Editing an antibody against an Acinetobacter protein

Our target is a carboxypeptidase regulatory-like domain-containing protein from Acinetobacter, or possibly one domain of it. The site spans several strands and neighboring loops, with both hydrophobic and charged side chains.

Target sequence: MFCPRTPNQGFGRIKGNIKKMGQQYQYAKICCFDKASRLLLWEVSPTKNGAYHFRNIKEGVEYFIIAFDLNNQYNAVIQDNVVAK

Starting antibody Fv: VH: QVQLVQSGAEVKKPGSSVKVSCRASGGTSNNYDISWVRQAPGQGLEWMGGIDIDDGTPHYAQKFQGRVTITADASTSTAYMELSSLRSEDTAVYYCARDRPHESGFFTTYGNRFGYWGQGTLVTVSS VL: AIRMTQSPSSVSASVGDRVTITCRASQSISTFLAWYQQKPGKAPKLLIYSASSLQSGVPSRFSGSGSGTDFTLTISSLQPEDFATYYCQQYLRRPFTFGPGTKVDIK

Co-folded model of the target and the binder:
């Protein structure tokens, strides 16, 4: 497996799922921002099973996440107050 | 819907080991961590460590490093905690717990807010 | 590790009273604080996350506030079923640590 664009800032992780009408959904972009600076740190696409994963991110830092529907059927959604696990 | 079911109570001698299981059910994904938290009689809660079910990576509190081994079987959604070299002060209820995922519109995020707990497993260490 | 303290260690109150429990972190944890209720012989139950967000299914008489190092759990009108021990927990970084607990007894 090859993962060259994973952030190299720590051992933290942020994980989740994308669903549409109760079913797994892959046509999304998930963006992770540093809360303090508001800088975009990383952008990922979910797997075909709708799972997404930010790896090797810094622990003890607050983030917010924005998810976009690439088919424009759902509005973009933000989740604030996120910390790595 | 999500339930965590733990193995039954155990009575152990000092110097032995105990392995407690925690099976998760009612979810649709192994995309989460299982944490282990213990509580000695009349005492508070103490996080021991946890494991990412998908990749099997454990994390341990420094206090337990070297004595605890946390493993997982993703195919059965089961985590295990094994504590070795038992002493009487290891007498406690051992809980497994996982995050209640935070849903926002069409996506969810898993975190470290323990919204689901197993029933607890009493481990008694006596000579 | 981030140390968590709570006060008071116990409180006796009557049904209908307002009960306030405080929690302090040894260093800033922003708003990454949870509150749990535990009854004897039972697993803890999540009440509050993100310092002030009420978990689904938890009665609205429970509320949380604070950020940084000082946090408060408030029960606006104590009910008989609220007799329990309450724990705060930081989840900013590992190891995740709990406060020592506050026992609420009904007079």
């Amino acid at each position: 497996m090859f993962c060259p664009r994973t952030p190299n800032q720590g051992f933290g992780r942020i994980k989740g799922n994308i669903k549409k009408m109760g079913q797994q959904y892959q046509y999304a972009k998930i963006c992770c921002f540093d809360k303090a600076s508001r800088l975009l740190l990383w952008e990922v696409s979910p797997t075909k099973n709708g799972a997404y994963h930010f790896r090797n991110i810094k622990e003890g830092v607050e983030y917010f996440i924005i998810a976009f529907d690439l088919n424009n059927q759902y509005n973009a959604v933000i989740q604030d107050n996120v910390v790595a696990k | 819907q999500v339930q965590l079911v733990q193995s039954g109570a155990e009575v152990k001698k000092p110097g032995s080991s105990v392995k407690v299981s925690c099976r998760a059910s009612g979810g649709t994904s192994n995309n989460y961590d299982i944490s282990w938290v213990r509580q000695a009689p009349g005492q508070g809660l103490e996080w021991m460590g946890g494991i990412d079910i998908d990749d099997g990576t454990p994390h341990y509190a420094q206090k337990f490093q070297g004595r605890v081994t946390i493993t997982a079987d993703a195919s059965t959604s089961t985590a295990y905690m094994e504590l070795s070299s038992l002493r009487s002060e290891d007498t406690a209820v051992y809980y497994c717990a996982r995050d209640r995922p935070h849903e926002s519109g069409f996506f969810t995020t898993y975190g470290n807010r323990f919204g689901y707990w197993g029933q607890g497993t009493l481990v008694t260490v006596s000579s | 590790a981030i140390r968590m303290t709570q006060s008071p260690s116990s409180v006796s109150a009557s049904v209908g009273d307002r009960v306030t429990i405080t929690c302090r972190a040894s260093q800033s944890i922003s708003t990454f604080l949870a509150w749990y209720q535990q009854k004897p012989g039972k697993a803890p139950k999540l009440l509050i996350y993100s310092a002030s967000s009420l978990q689904s299914g938890v009665p609205s008489r429970f509320s949380g506030s604070g950020s940084g190092t000082d946090f408060t759990l408030t029960i606006s009108s104590l009910q008989p079923e609220d007799f329990a021990t309450y724990y705060c927990q930081q989840y900013l970084r590992r190891p995740f640590t709990f406060g020592p607990g506050t026992k609420v007894d009904i007079k």

None of these antibodies has been made or tested, so every structure and binding outcome is a prediction. Numbering runs sequentially along each chain. Antibody residues are marked VH or VL, and all others belong to the target. Each mutant is built from the best design so far, the parent.

1. Following VH D54→S and VH F107→W, how does binding compare with the parent's? It is predicted to be worse, so the parent stays. VH S54 hydrogen-bonds to K15, which the aspartate only grazes. The tryptophan meets the same largely hydrophobic pocket as the phenylalanine, including I18, I65 and V77, but VH H102 loses Q79. The larger ring may crowd its loop.

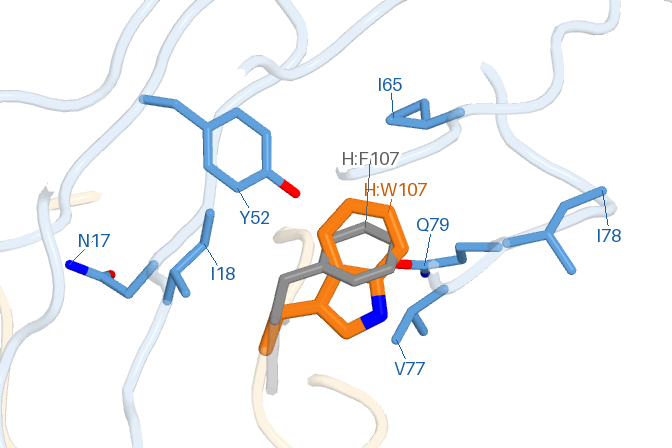
VH F107→W near I18, I65 and V77, with the old side chain gray, the new one orange and target residues blue. Here and below, any dashes link polar atoms that lie close in one sampled model; the text goes by what most predictions agree on, which may be fewer bonds.

2. Would VH D33→R, VH T108→L and VL R94→N be a gain or a loss? A large predicted loss. In the parent, VH D33 and VL R94 form salt bridges with K85 and E59, while VH T108 pairs its backbone with N17. The mutant cannot be placed reliably, so blaming lost charge pairing is only an inference.

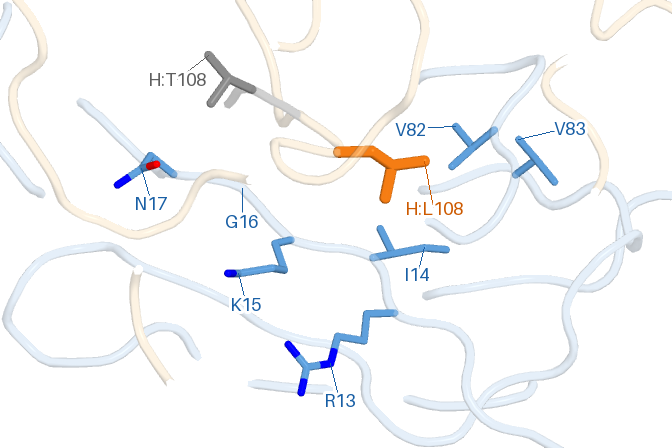
VH T108→L, laid onto the parent's pose, beside K15, G16 and N17.

3. Are VH T108→R and VH T109→E deleterious? Yes, predicted binding falls. VH R108 keeps the backbone pairing with N17 but brings positive charge close to K19. VH E109 rests against Q79 and V82, without the threonine's hydrogen bonds to target Y52 and Q79. Either change could be responsible.

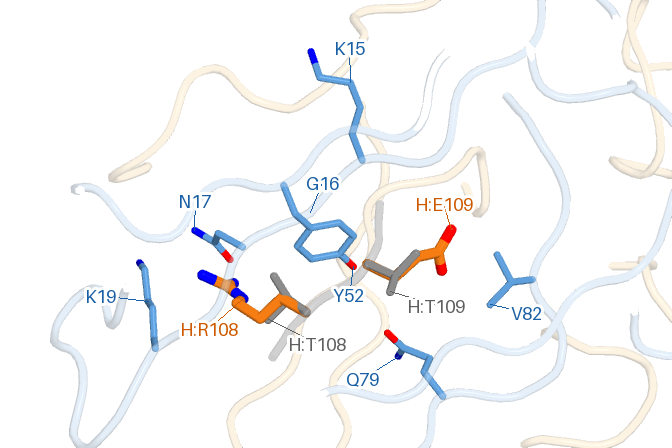
VH T108→R and VH T109→E near target N17, K19, Y52 and Q79.

4. Imagine a mutant differing only by VH D52→Y and VL Y91→H. How would its affinity compare? It is predicted to be higher, and this becomes the parent. VH Y52 trades salt bridges with R13 and K15 for packing against R13 and K85 and hydrogen bonds to the F11 and K85 backbones. VH D54 gains bridges to R13 and R55, while VL H91 loses most of the packing against V83. The new tyrosine plausibly adds fit while its neighbor supplies charge, though neither edit is tried alone.

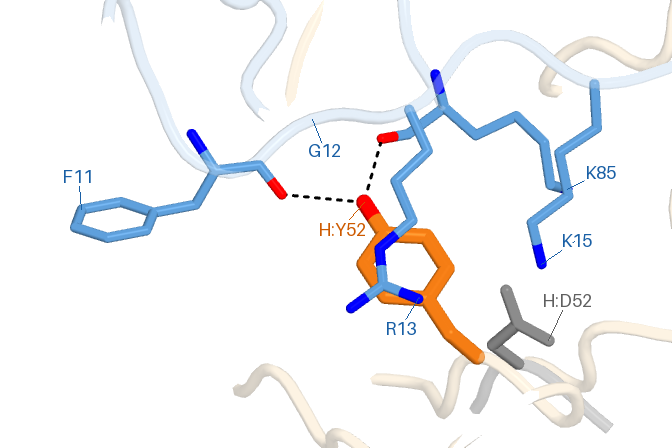
VH D52→Y among F11, R13, K15 and K85.

5. Do VH D33→F, VH G111→S and VL R93→V weaken or strengthen binding? They weaken it greatly in the model. VH F33 still touches K85 but lacks the aspartate's salt bridges to K15 and K85, and VH D54 loses its bridges to R13 and R55. The other two edited positions keep their contacts. Lost charge pairing may contribute, but the cause is not isolated.

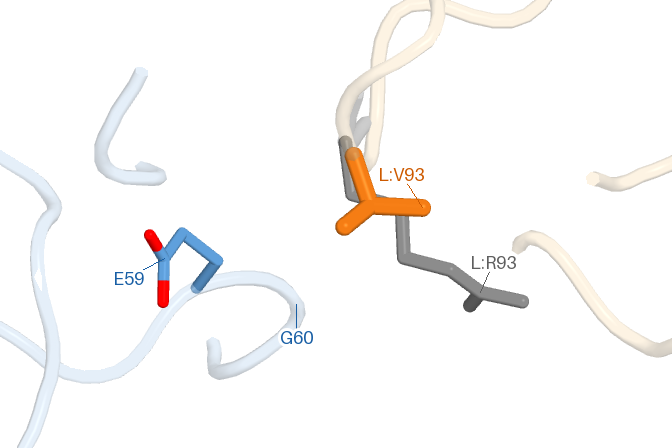
VL R93→V beside E59 and G60.

6. After VH D54→V and VL F32→I, how does the mutant compare? It is predicted to bind far worse, and has no dependable pose. Valine cannot replace the aspartate's bridges to R13, K15 and R55, and isoleucine may cover E62, N81 and V83 less well than a flat ring.

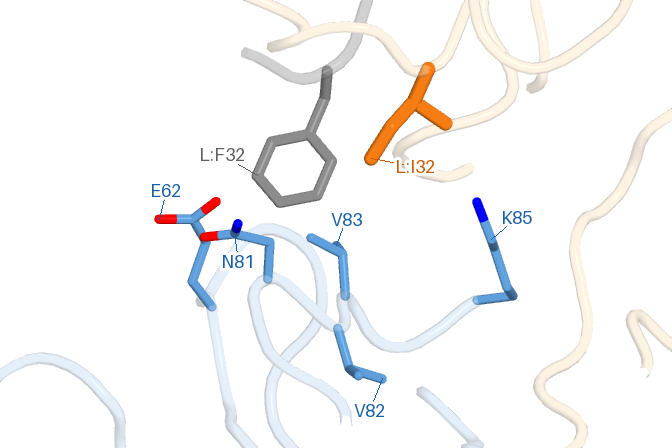
VL F32→I near E62, N81 and V83.

7. Would VH S29→A, VH D33→Y and VL S30→G bring a gain or a loss? Neither, by prediction, and the parent stays. The serines' hydrogen bonds to N17 and E62 disappear, and VH Y33 touches K85 without the old salt bridges. New links from VH N31 to N17 and VH D55 to K15 may compensate. The bridges lost in mutant 5 are lost here too, so they alone cannot explain that result.

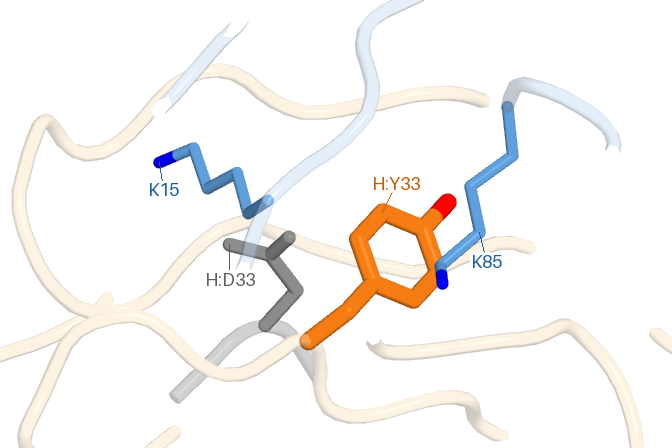
VH D33→Y beside K15 and K85.

8. Are VH G111→T and VL R94→K deleterious? No, they are predicted to help, and both are carried forward. VH T111 keeps the glycine's backbone hydrogen bond to K85. VL K94 preserves the E59 salt bridge, adds packing and a backbone hydrogen bond there, and bonds to the K85 backbone. Lysine may fit this spot better, although the threonine could also contribute.

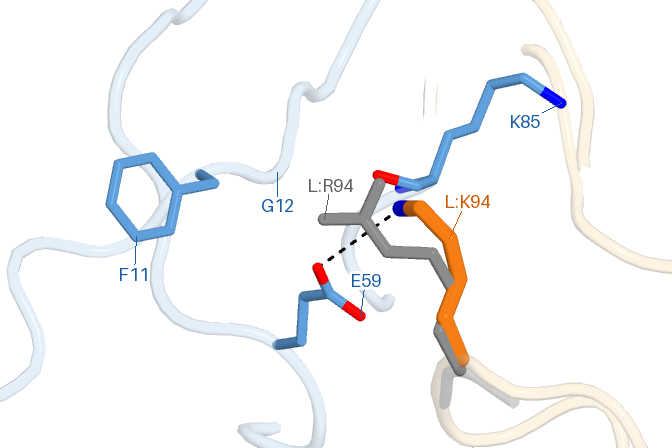
VL R94→K near F11, E59 and K85.

9. Suppose we change only VH Y52→D and VH N112→R. What happens to affinity? It is predicted to drop. The aspartate regains bridges to R13 and K15 but gives up the tyrosine's hold on K85. VH R112 loses the asparagine's contacts with A84 and K85. A looser grip on the end of the target chain is a plausible cause.

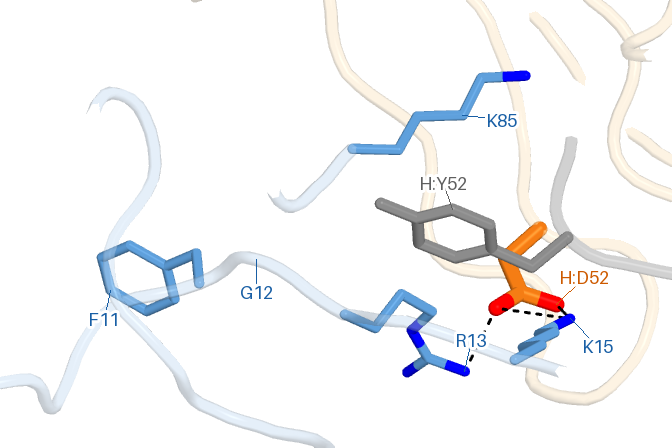
VH Y52→D among R13, K15 and K85.

10. Do VH D99→W and VH R113→G weaken or strengthen binding? Neither; predicted binding is steady, and we keep the parent. VH W99 replaces a salt bridge to K85 with packing, and VH D33 also lets go of K85. VH position 113 has no lasting target contact either way. A ring against the lysine's hydrocarbon stem may offset the lost charge pairs.

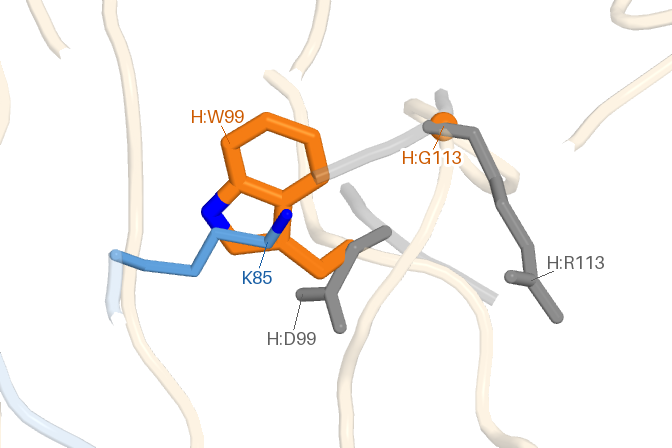
VH D99→W and VH R113→G, shown with K85.

11. Following VH T109→D and VL S30→E, how does binding compare? It is predicted to be far worse. The parent's threonine hydrogen-bonds to target Y52 and Q79, and its serine to E62. With no reliable structure for the mutant, we can only suspect the cost of placing one acid by the hydrophobic pocket and another by E62.

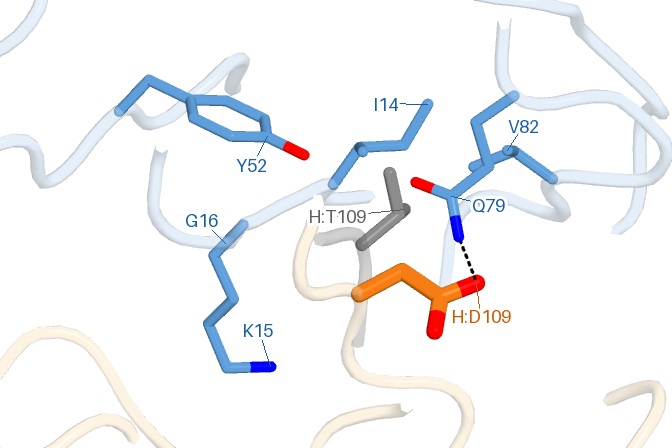
VH T109→D near target Y52, Q79 and V82.

12. Would VH T109→E with VH T111→V be a gain or a loss? A large loss, the model says. Glutamate again touches Q79 without the threonine's two hydrogen bonds, and VH V111 loses the backbone bond to K85. VH H102, VH S104 and VH F107 each lose a contact with Q79, suggesting a disturbance along the loop.

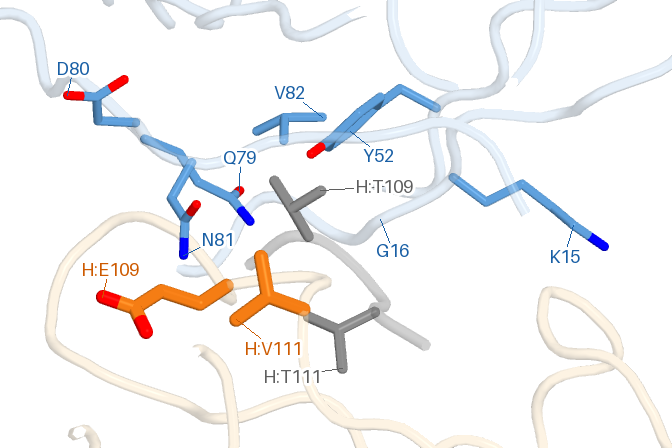
VH T109→E and VH T111→V near target Y52, Q79 and V82.

13. Are VH D54→S and VH F107→T deleterious? Yes, severely so in the prediction. The serine forfeits the bridges to R13, K15 and R55. The threonine hydrogen-bonds to Q79 and still touches I18 and A67, but no longer reaches target Y52, I65, V77 or I78. An underfilled pocket and lost charge pairing probably both matter.

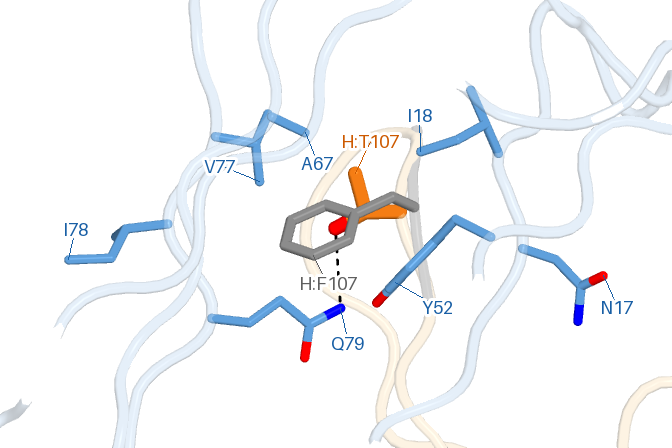
VH F107→T near I18, A67, V77 and Q79.

14. Picture the parent with just VH I53→P and VL L92→F. How would its affinity compare? It is predicted to be far lower. The proline loses a glancing contact with K15, while the phenylalanine keeps G60 and adds V83. These modest changes do not explain the drop, though proline might strain its loop.

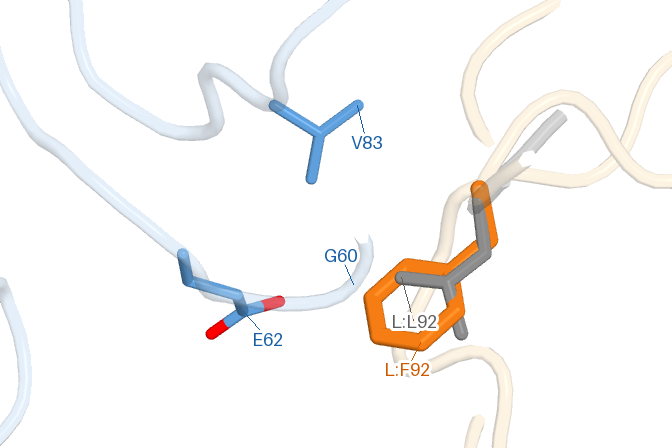
VL L92→F beside G60, E62 and V83.

15. Do VH D33→T and VH T109→N weaken or strengthen binding? They sharply weaken predicted binding. VH T33 loses the bridges to K15 and K85. VH N109 keeps the hydrogen bond to target Y52 but merely rests against Q79. Even a neutral replacement may fit poorly here, though the two effects cannot be separated.

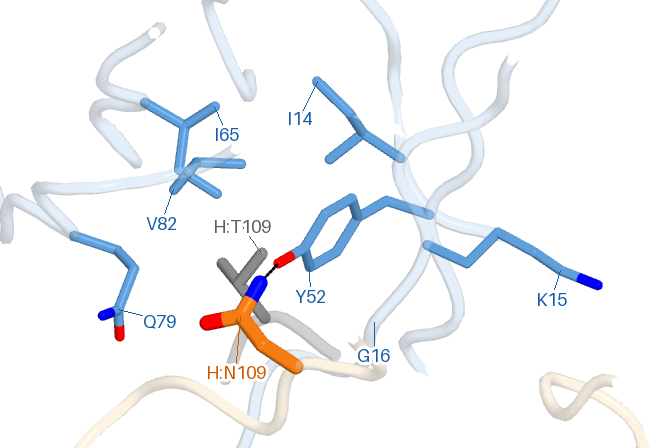
VH T109→N near target Y52, I65 and Q79.

16. Following VH D99→W, VH F107→M and VH R113→G, how does binding compare? It is predicted to be better, and all three edits are kept. VH W99 again swaps its K85 salt bridge for packing, and VH G113 stays clear of the target. Mutant 10 has those two edits without a gain, so methionine makes the difference in this setting. It touches the same pocket residues as phenylalanine, and its flexible chain may settle among them more comfortably. Elsewhere, VH T28 and VH N31 gain hydrogen bonds to Q24 and H53.

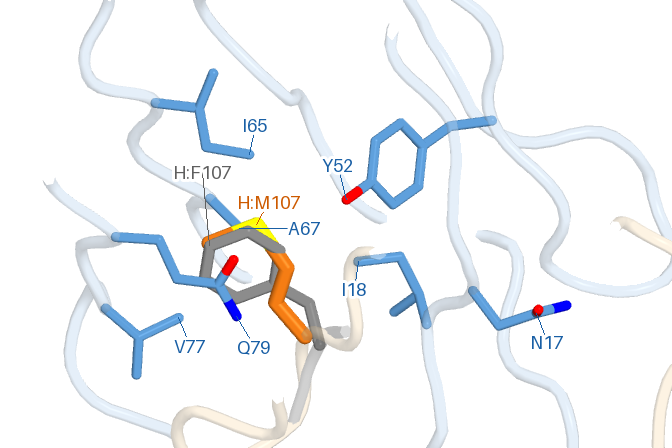
VH F107→M among target I18, Y52, I65, A67 and V77.

Mutant 16 is the best design overall, with predicted binding far better than the starting antibody's. It carries VH D52→Y, VH D99→W, VH F107→M, VH G111→T, VH R113→G, VL Y91→H and VL R94→K.

Final sequence: VH: QVQLVQSGAEVKKPGSSVKVSCRASGGTSNNYDISWVRQAPGQGLEWMGGIYIDDGTPHYAQKFQGRVTITADASTSTAYMELSSLRSEDTAVYYCARWRPHESGFMTTYTNGFGYWGQGTLVTVSS VL: AIRMTQSPSSVSASVGDRVTITCRASQSISTFLAWYQQKPGKAPKLLIYSASSLQSGVPSRFSGSGSGTDFTLTISSLQPEDFATYYCQQHLRKPFTFGPGTKVDIK

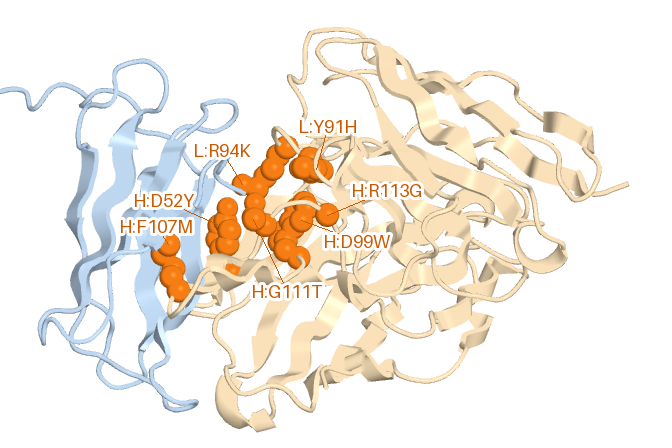
The whole final complex, with the target pale blue, the antibody pale orange and side chains that differ from the start as orange spheres.

So what does this target want? The predictions favor a VH loop that pairs its backbone with K15, N17 and K19 and covers the hydrophobic patch with VH F106 and VH M107. At VH position 107, methionine does best, while tryptophan and threonine appear only in poorer mutants. Nearby, they favor the small, neutral VH T109, bonded to target Y52 and Q79.

Around this core, the predictions favor acidic VH D54 facing R13, K15 and R55, aromatic VH Y52 against R13 and K85, and positive VL K94 at E59. They argue against removing the acid at VH position 54 or putting an acid or amide at VH position 109. Because those edits always come with others, these warnings are less certain than the preference for methionine.